Scientist: The target is a PilZ domain-containing protein from Novosphingobium: MLVKRAAGHEGNSWGAAPRGPVITATYRRGVLRAKVSVSELTCRSARIDSMDAVKPGMLVWITLPGLEARPATVDWTSGFTAGLSFEAPLHPAILDAILDGRIGSVH

The starting nanobody, numbered sequentially: QVQLQESGGGLVQAGGSLRLSCTVSGRISSKHALGWFRQAAGKGREFVAAMGWSGGSTYHTDSVKGRFTISKDSAKNTMYLQMNSLKPEDTAVYYCAHTPLFYTTTEEKLYLNWGQGTQVTVSS

Modelled complex:
Amino acid sequence: MLVKRAAGHEGNSWGAAPRGPVITATYRRGVLRAKVSVSELTCRSARIDSMDAVKPGMLVWITLPGLEARPATVDWTSGFTAGLSFEAPLHPAILDAILDGRIGSVH
Amino acid sequence: QVQLQESGGGLVQAGGSLRLSCTVSGRISSKHALGWFRQAAGKGREFVAAMGWSGGSTYHTDSVKGRFTISKDSAKNTMYLQMNSLKPEDTAVYYCAHTPLFYTTTEEKLYLNWGQGTQVTVSS
């Protein structure tokens, strides 16, 4: 029998894997460059897992497959996980293509 | 606020040639791609050719390979479609379109900016 936690919350039990596809992206903060896992990607937000220690309010840059690097602001952190927001949102069709793994399939 | 304007359409006999132009106004990244699509009366819009704006990779759909050539003139900020050996089946409204992807793509929905189209009619 599954045990529900935190009545009224909009998510899985604490400790569950991120929902949806995980995308590898290039991450930059100042001179630090790394590959990170991106999950829960929306037009305006993303969840990243990285070894970099960031704080809310910091500016970082994320390069998603097939796109220019884009600036993002750290909204929250939890351990090695951070939530980011984009000022310039992704177009929904491009988001769908990224999530479906279709970016770069034509060459 | 990229704006695209096609020109060069018209009536031509089968076997003839035509060059379409797509003039780009506004700024686009040299890493983005542009393409040509066409729509025959009563049909969906179909991919014809695309190229990276830096002049890198090009791709043509099979039915036009060897007959159509996509190219650009960077000084004039203009993309071209040279159409040779035209057939009645090439009759359509031709559109140029722009995608912010760093790849050429045949997927119409990934092209976010479109011109108004230019009619090409190939008589038998």

Colleague: All structures here are modeled, so every binding effect is a prediction, not a measurement.

Scientist: The first trial is p.Leu101Pro/p.Phe102Tyr, in CDR3. Leu101 rests against target Leu67, Ile94 and Ile103. Phe102 lies along target Gly66, Leu67 and Glu68, with a backbone hydrogen bond to Gly66. Is the variant a weaker or stronger partner?

Colleague: Much weaker, by prediction, with no reliable pose. Proline may disturb the backbone pairing and cover less hydrophobic surface, but tyrosine could also be responsible.

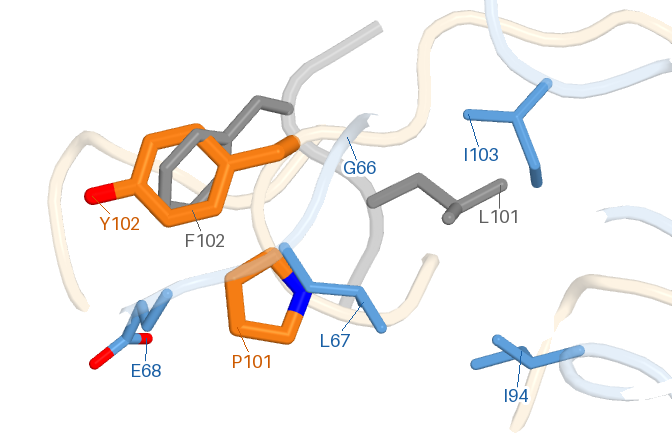
p.Leu101Pro/p.Phe102Tyr overlaid on the earlier pose near target Gly66, Leu67, Glu68, Ile94 and Ile103, with old side chains gray, new ones orange and target residues blue. Only one of the repeated predictions is pictured each time, with dashes for its possible hydrogen bonds; the description keeps to bonds found in a majority of the models.

Scientist: In p.Ser29Glu/p.Leu110Tyr, CDR1's Ser29 grazes target Glu68, and CDR3's Leu110 sits on the target's helical Ala93, Ile94 and Ala97. Does this strengthen or weaken predicted binding?

Colleague: It weakens it sharply, leaving placement uncertain. Glutamate could repel Glu68, or tyrosine could be too large for the helix site.

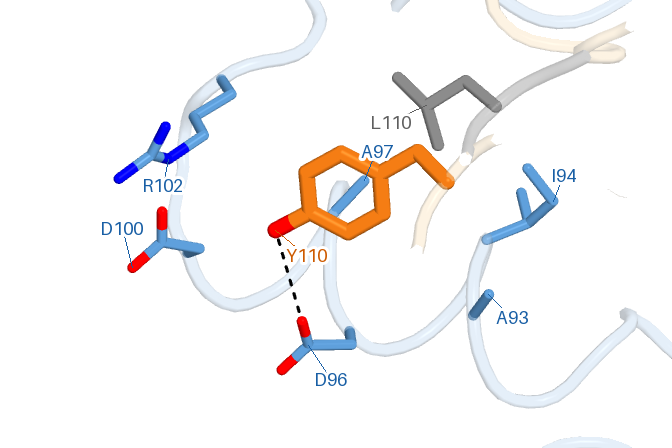
p.Leu110Tyr beside target Ala93, Ile94 and Ala97.

Scientist: Lys109 sits near target Arg102, positive against positive. Does p.Lys109Trp retain, exceed or fall short of the working design's binding?

Colleague: It falls far short in the prediction, without a dependable pose. The like charge is gone, but the bulky ring may not fit.

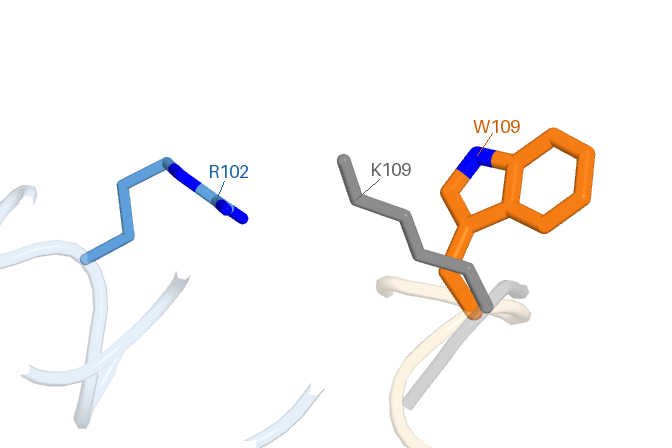
p.Lys109Trp beside target Arg102.

Scientist: Glu107 leans on target Arg102 and forms a salt bridge with it. Is p.Glu107Pro a weaker or stronger partner?

Colleague: Far weaker in the model, which cannot settle on a pose. Proline cannot form the salt bridge and may also distort CDR3.

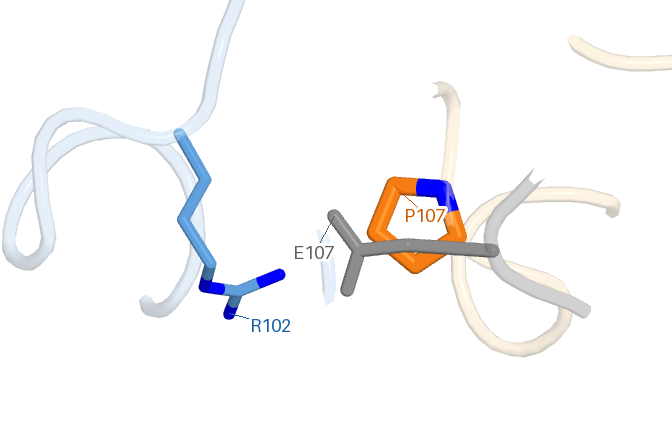
p.Glu107Pro overlaid on the earlier pose near target Arg102.

Scientist: Next is p.Tyr103Lys/p.Thr104Ile. Tyr103 touches target Gly66, Ile103, Gly104 and His107, while Thr104 skims target Val106 and His107. Is binding predicted to strengthen or weaken?

Colleague: To strengthen, and this becomes the working design. Lys103 keeps only target Gly104, and Ile104 brushes target Ser105 and Val106. These sparser contacts don't explain the gain, and neither substitution can be credited alone.

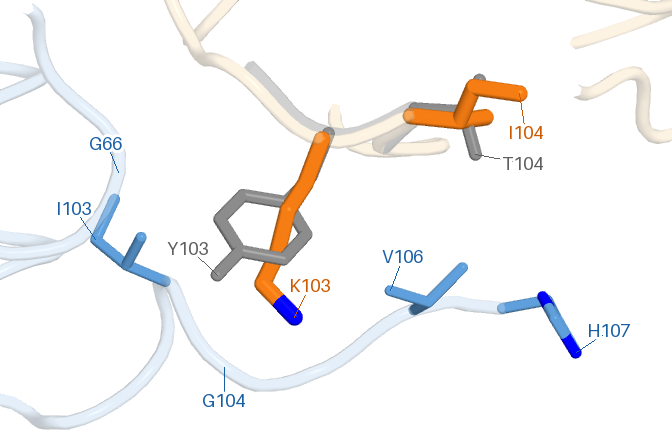
p.Tyr103Lys/p.Thr104Ile near target Gly66, Ile103, Gly104, Val106 and His107.

Scientist: How does p.Leu101Phe/p.Lys109Arg compare with that design? Leu101 covers target Leu67, Ile94 and Ile103, and Lys109 is still near target Arg102.

Colleague: Its predicted binding falls short. Phe101 touches target Gly66 and Ile103 but misses Leu67 and Ile94, and Arg109 preserves the like charge. Binder Ser29 gains a hydrogen bond to target Glu68, but Phe102 loses its packing there, as does Glu107 on target Arg102. The ring may fit less well than leucine, though arginine could contribute.

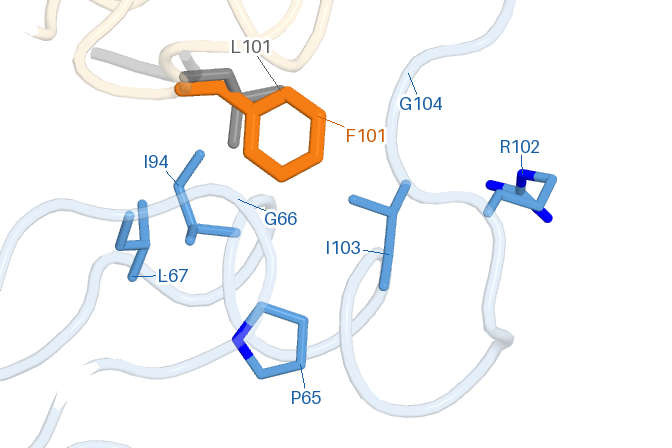
p.Leu101Phe among target Gly66, Leu67, Ile94 and Ile103.

Scientist: With p.Tyr59Gly/p.Leu112Gly, CDR2's Tyr59 has only slight contact with target His107, and Leu112 rests on target His91. Weaker or stronger?

Colleague: Much weaker, the prediction says, and no convincing pose emerges. Glycine removes both side chains and adds flexibility, so lost packing or a looser fold could be the cause.

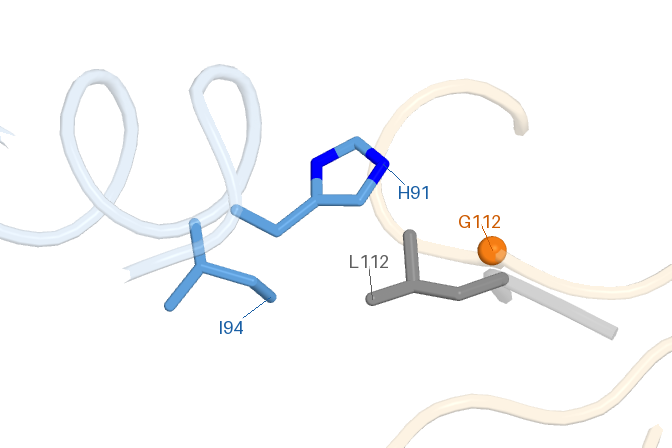
p.Leu112Gly near target His91 and Ile94.

Scientist: Does p.Tyr59Ala/p.Glu107Gln strengthen or weaken binding? Tyr59 grazes target His107, and Glu107 pairs with target Arg102.

Colleague: It is predicted to weaken it greatly, with no trustworthy pose. Glutamine has glutamate's shape without its charge, which suggests the salt bridge matters, but losing the tyrosine ring clouds that inference.

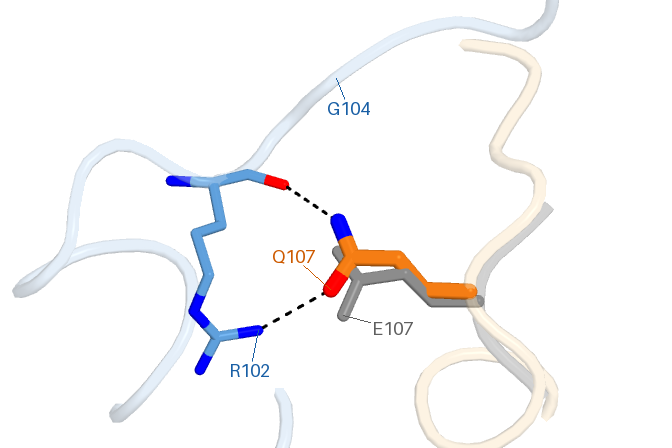
p.Glu107Gln near target Arg102 and Gly104.

Scientist: Phe102 lies along target Gly66, Leu67 and Glu68, bonded to the Gly66 backbone. Does p.Phe102Leu retain, exceed or fall short of the working design?

Colleague: It exceeds it in predicted binding and is carried forward. Leu102 keeps all those contacts, so an aromatic ring seems unnecessary. Binder Ser29 gains a hydrogen bond to target Glu68, while Glu107 loses packing on target Arg102. The smaller side chain perhaps lets the loops settle better.

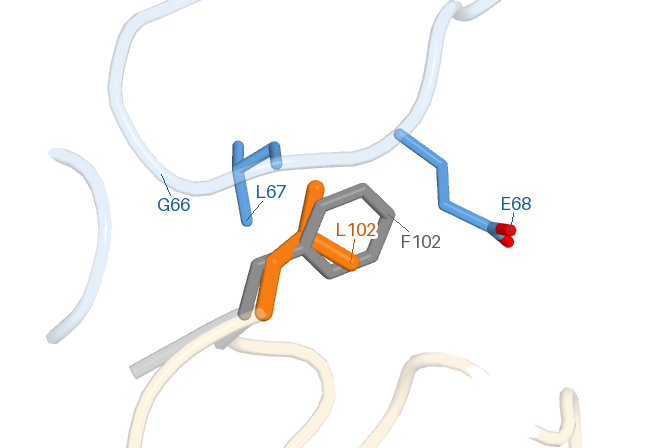
p.Phe102Leu along target Gly66, Leu67 and Glu68.

Scientist: Now p.Lys103Pro/p.Lys109Glu. In the current model, Lys103 only brushes target Ser105, and Lys109 target Ala93. Is this a weaker or stronger partner?

Colleague: Stronger, as modeled, making it the working design. Glu109 forms a salt bridge with target Arg102, and Pro103 rests on target Gly104. Binder Pro100 gains target Leu67 and Ile94, and Leu101 gains Gly66, while Leu102 loses its packing but keeps its backbone bond. Charge pairing and a stiffer loop could both help.

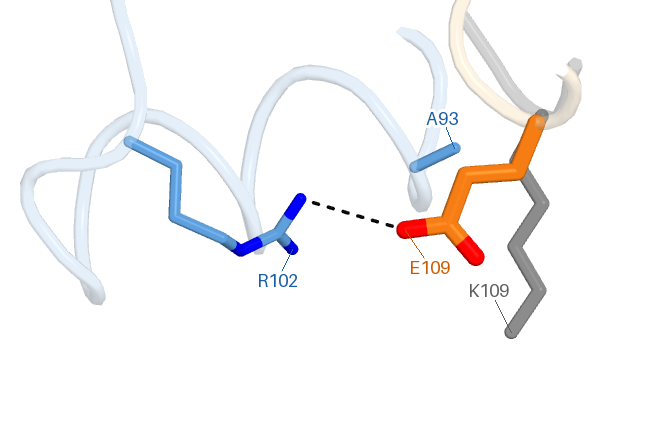
p.Lys109Glu near target Ala93 and Arg102.

Scientist: For p.Tyr59Phe/p.Leu110Phe, Tyr59 now rests on target Val106, and Leu110 on target Ala93, Ile94 and Ala97. Which way does predicted binding move?

Colleague: Steeply down, and the pose becomes uncertain. Both variants with a ring at 110 fare badly, suggesting crowding against the helix, though the missing hydroxyl at 59 may matter too.

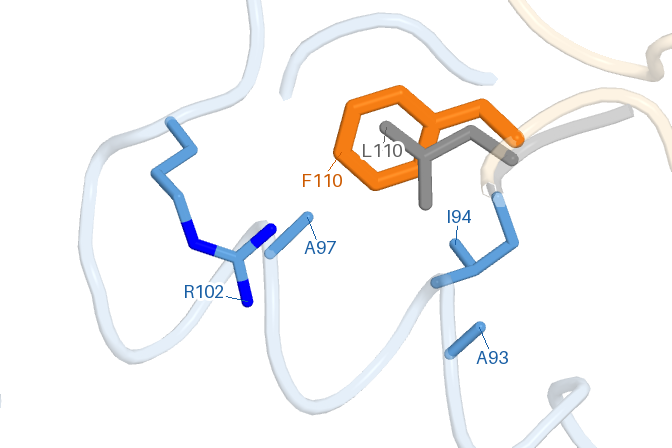
p.Leu110Phe beside target Ala93, Ile94, Ala97 and Arg102.

Scientist: Ser29 hydrogen-bonds to target Glu68, and Pro100 nestles against target Leu67 and Ile94. Does p.Ser29Leu/p.Pro100Arg retain, exceed or fall short of the working design?

Colleague: It is expected to fall far short, with no credible placement. Leucine's side chain cannot make that hydrogen bond, and arginine brings a long, charged group to a hydrophobic patch. Either might account for it.

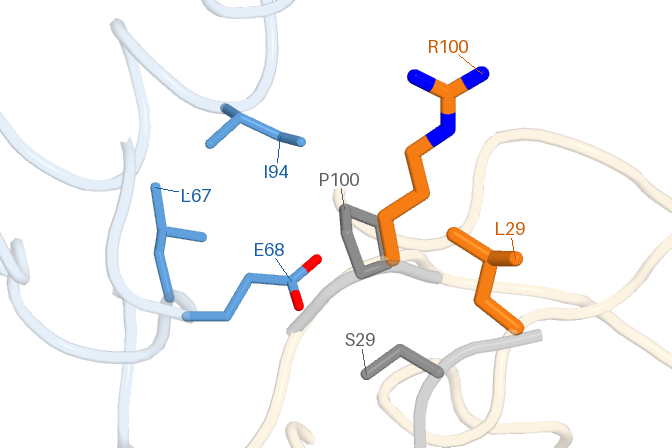
p.Ser29Leu/p.Pro100Arg near target Leu67, Glu68 and Ile94.

Scientist: What about p.Tyr59Asn/p.Leu110Val, again replacing the tyrosine on target Val106 and the leucine on target Ala93, Ile94 and Ala97? Weaker or stronger?

Colleague: Far weaker, by prediction. Asn59 makes no consistent contact, and Val110 reaches only Ile94. Target Arg102 also loses Glu107's packing and Glu109's salt bridge. Valine may be too short where the rings were too bulky, but the two substitutions cannot be separated.

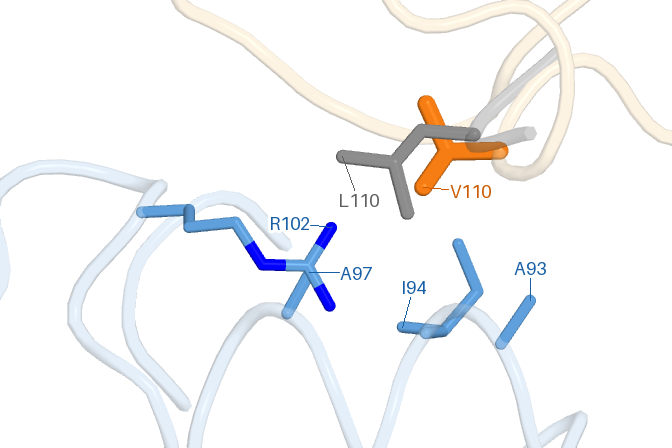
p.Leu110Val beside target Ala93, Ile94, Ala97 and Arg102.

Scientist: Pro103 touches target Gly104. Does p.Pro103Tyr, restoring the original residue, strengthen or weaken binding?

Colleague: It is predicted to weaken it. Tyr103 reaches target Gly66 and Ile103, and binder Leu102 regains its packing. However, His32 loses its hydrogen bond to target Glu68, Tyr59 leaves target Val106, and Pro100 leaves target Leu67. The ring seems to win local contacts by unsettling others.

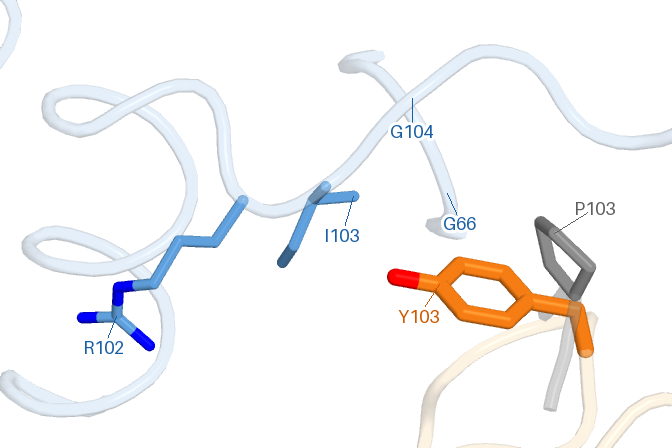
p.Pro103Tyr near target Gly66, Ile103 and Gly104.

Scientist: In p.Glu107Asp/p.Leu110Glu, Glu107 bridges to target Arg102, and Leu110 covers target Ala93, Ile94 and Ala97. Is the working design's binding retained, exceeded or missed?

Colleague: Missed by a wide margin in the prediction, with no settled pose. Aspartate keeps the charge but may lack the reach, while glutamate puts a charge against nonpolar side chains.

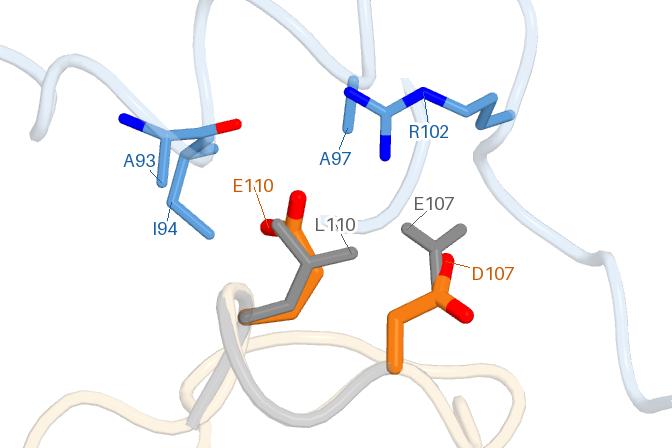
p.Glu107Asp/p.Leu110Glu overlaid on the earlier pose near target Ala93, Ile94, Ala97 and Arg102.

Scientist: CDR1's Lys31 lies against target Glu68, and Leu101 against target Gly66, Leu67, Ile94 and Ile103. Is p.Lys31Tyr/p.Leu101Glu a weaker or stronger partner?

Colleague: Much weaker in the model, without a reliable pose. Burying glutamate among hydrophobic residues is probably costly, and tyrosine removes a positive charge beside Glu68.

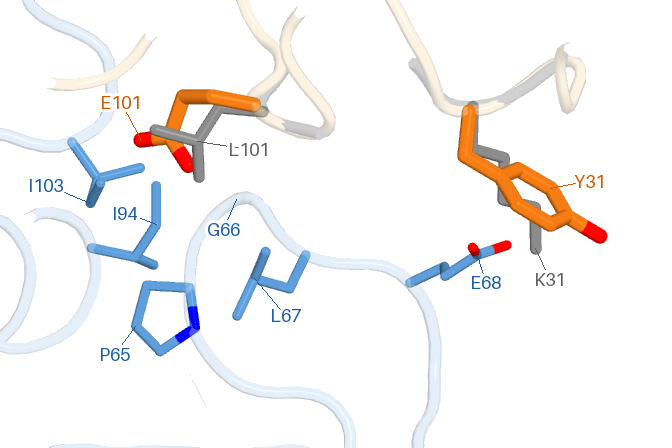
p.Lys31Tyr/p.Leu101Glu overlaid on the earlier pose near target Gly66, Leu67, Glu68, Ile94 and Ile103.

Scientist: Which design is best overall?

Colleague: The one carrying p.Phe102Leu/p.Tyr103Pro/p.Thr104Ile/p.Lys109Glu. It is predicted to bind far better than the start, with a confidently modeled interface.

Its sequence is: QVQLQESGGGLVQAGGSLRLSCTVSGRISSKHALGWFRQAAGKGREFVAAMGWSGGSTYHTDSVKGRFTISKDSAKNTMYLQMNSLKPEDTAVYYCAHTPLLPITTEEELYLNWGQGTQVTVSS

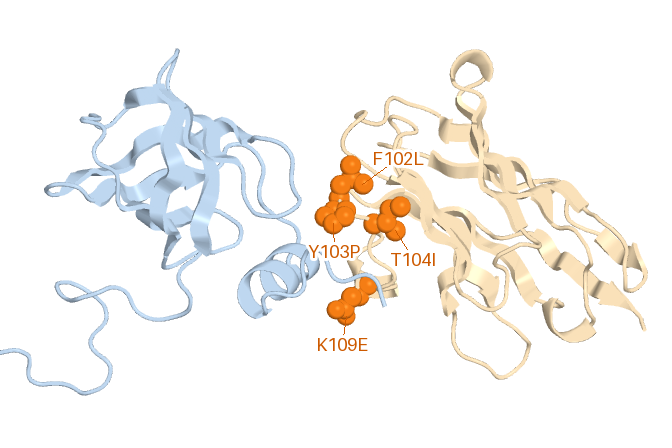
The final complex, with the target pale blue, the binder pale orange and side chains that differ from the start as orange spheres.

Scientist: What does this target want from a binder?

Colleague: The predictions favor a CDR3 that covers the target's hydrophobic surface with medium or compact side chains. That means Pro100 and Leu101 on target Leu67 and Ile94, Leu110 on the helix at Ala93, Ile94 and Ala97, and Leu112 beside His91. At binder position 102, leucine is preferred to phenylalanine, keeping the backbone bond to target Gly66, and at 103 proline is preferred to tyrosine.

Around that core, they favor glutamates at 107 and 109 facing target Arg102, the polar Ser29, Lys31 and His32 around target Glu68, and Tyr59 on target Val106.

They argue against rings or charges at 101 and 110, a shorter side chain at 110, bulk or positive charge at 109, and replacing Glu107. Most of those substitutions came in pairs, so the evidence against each is tentative; it is clearest for tryptophan at 109 and proline at 107.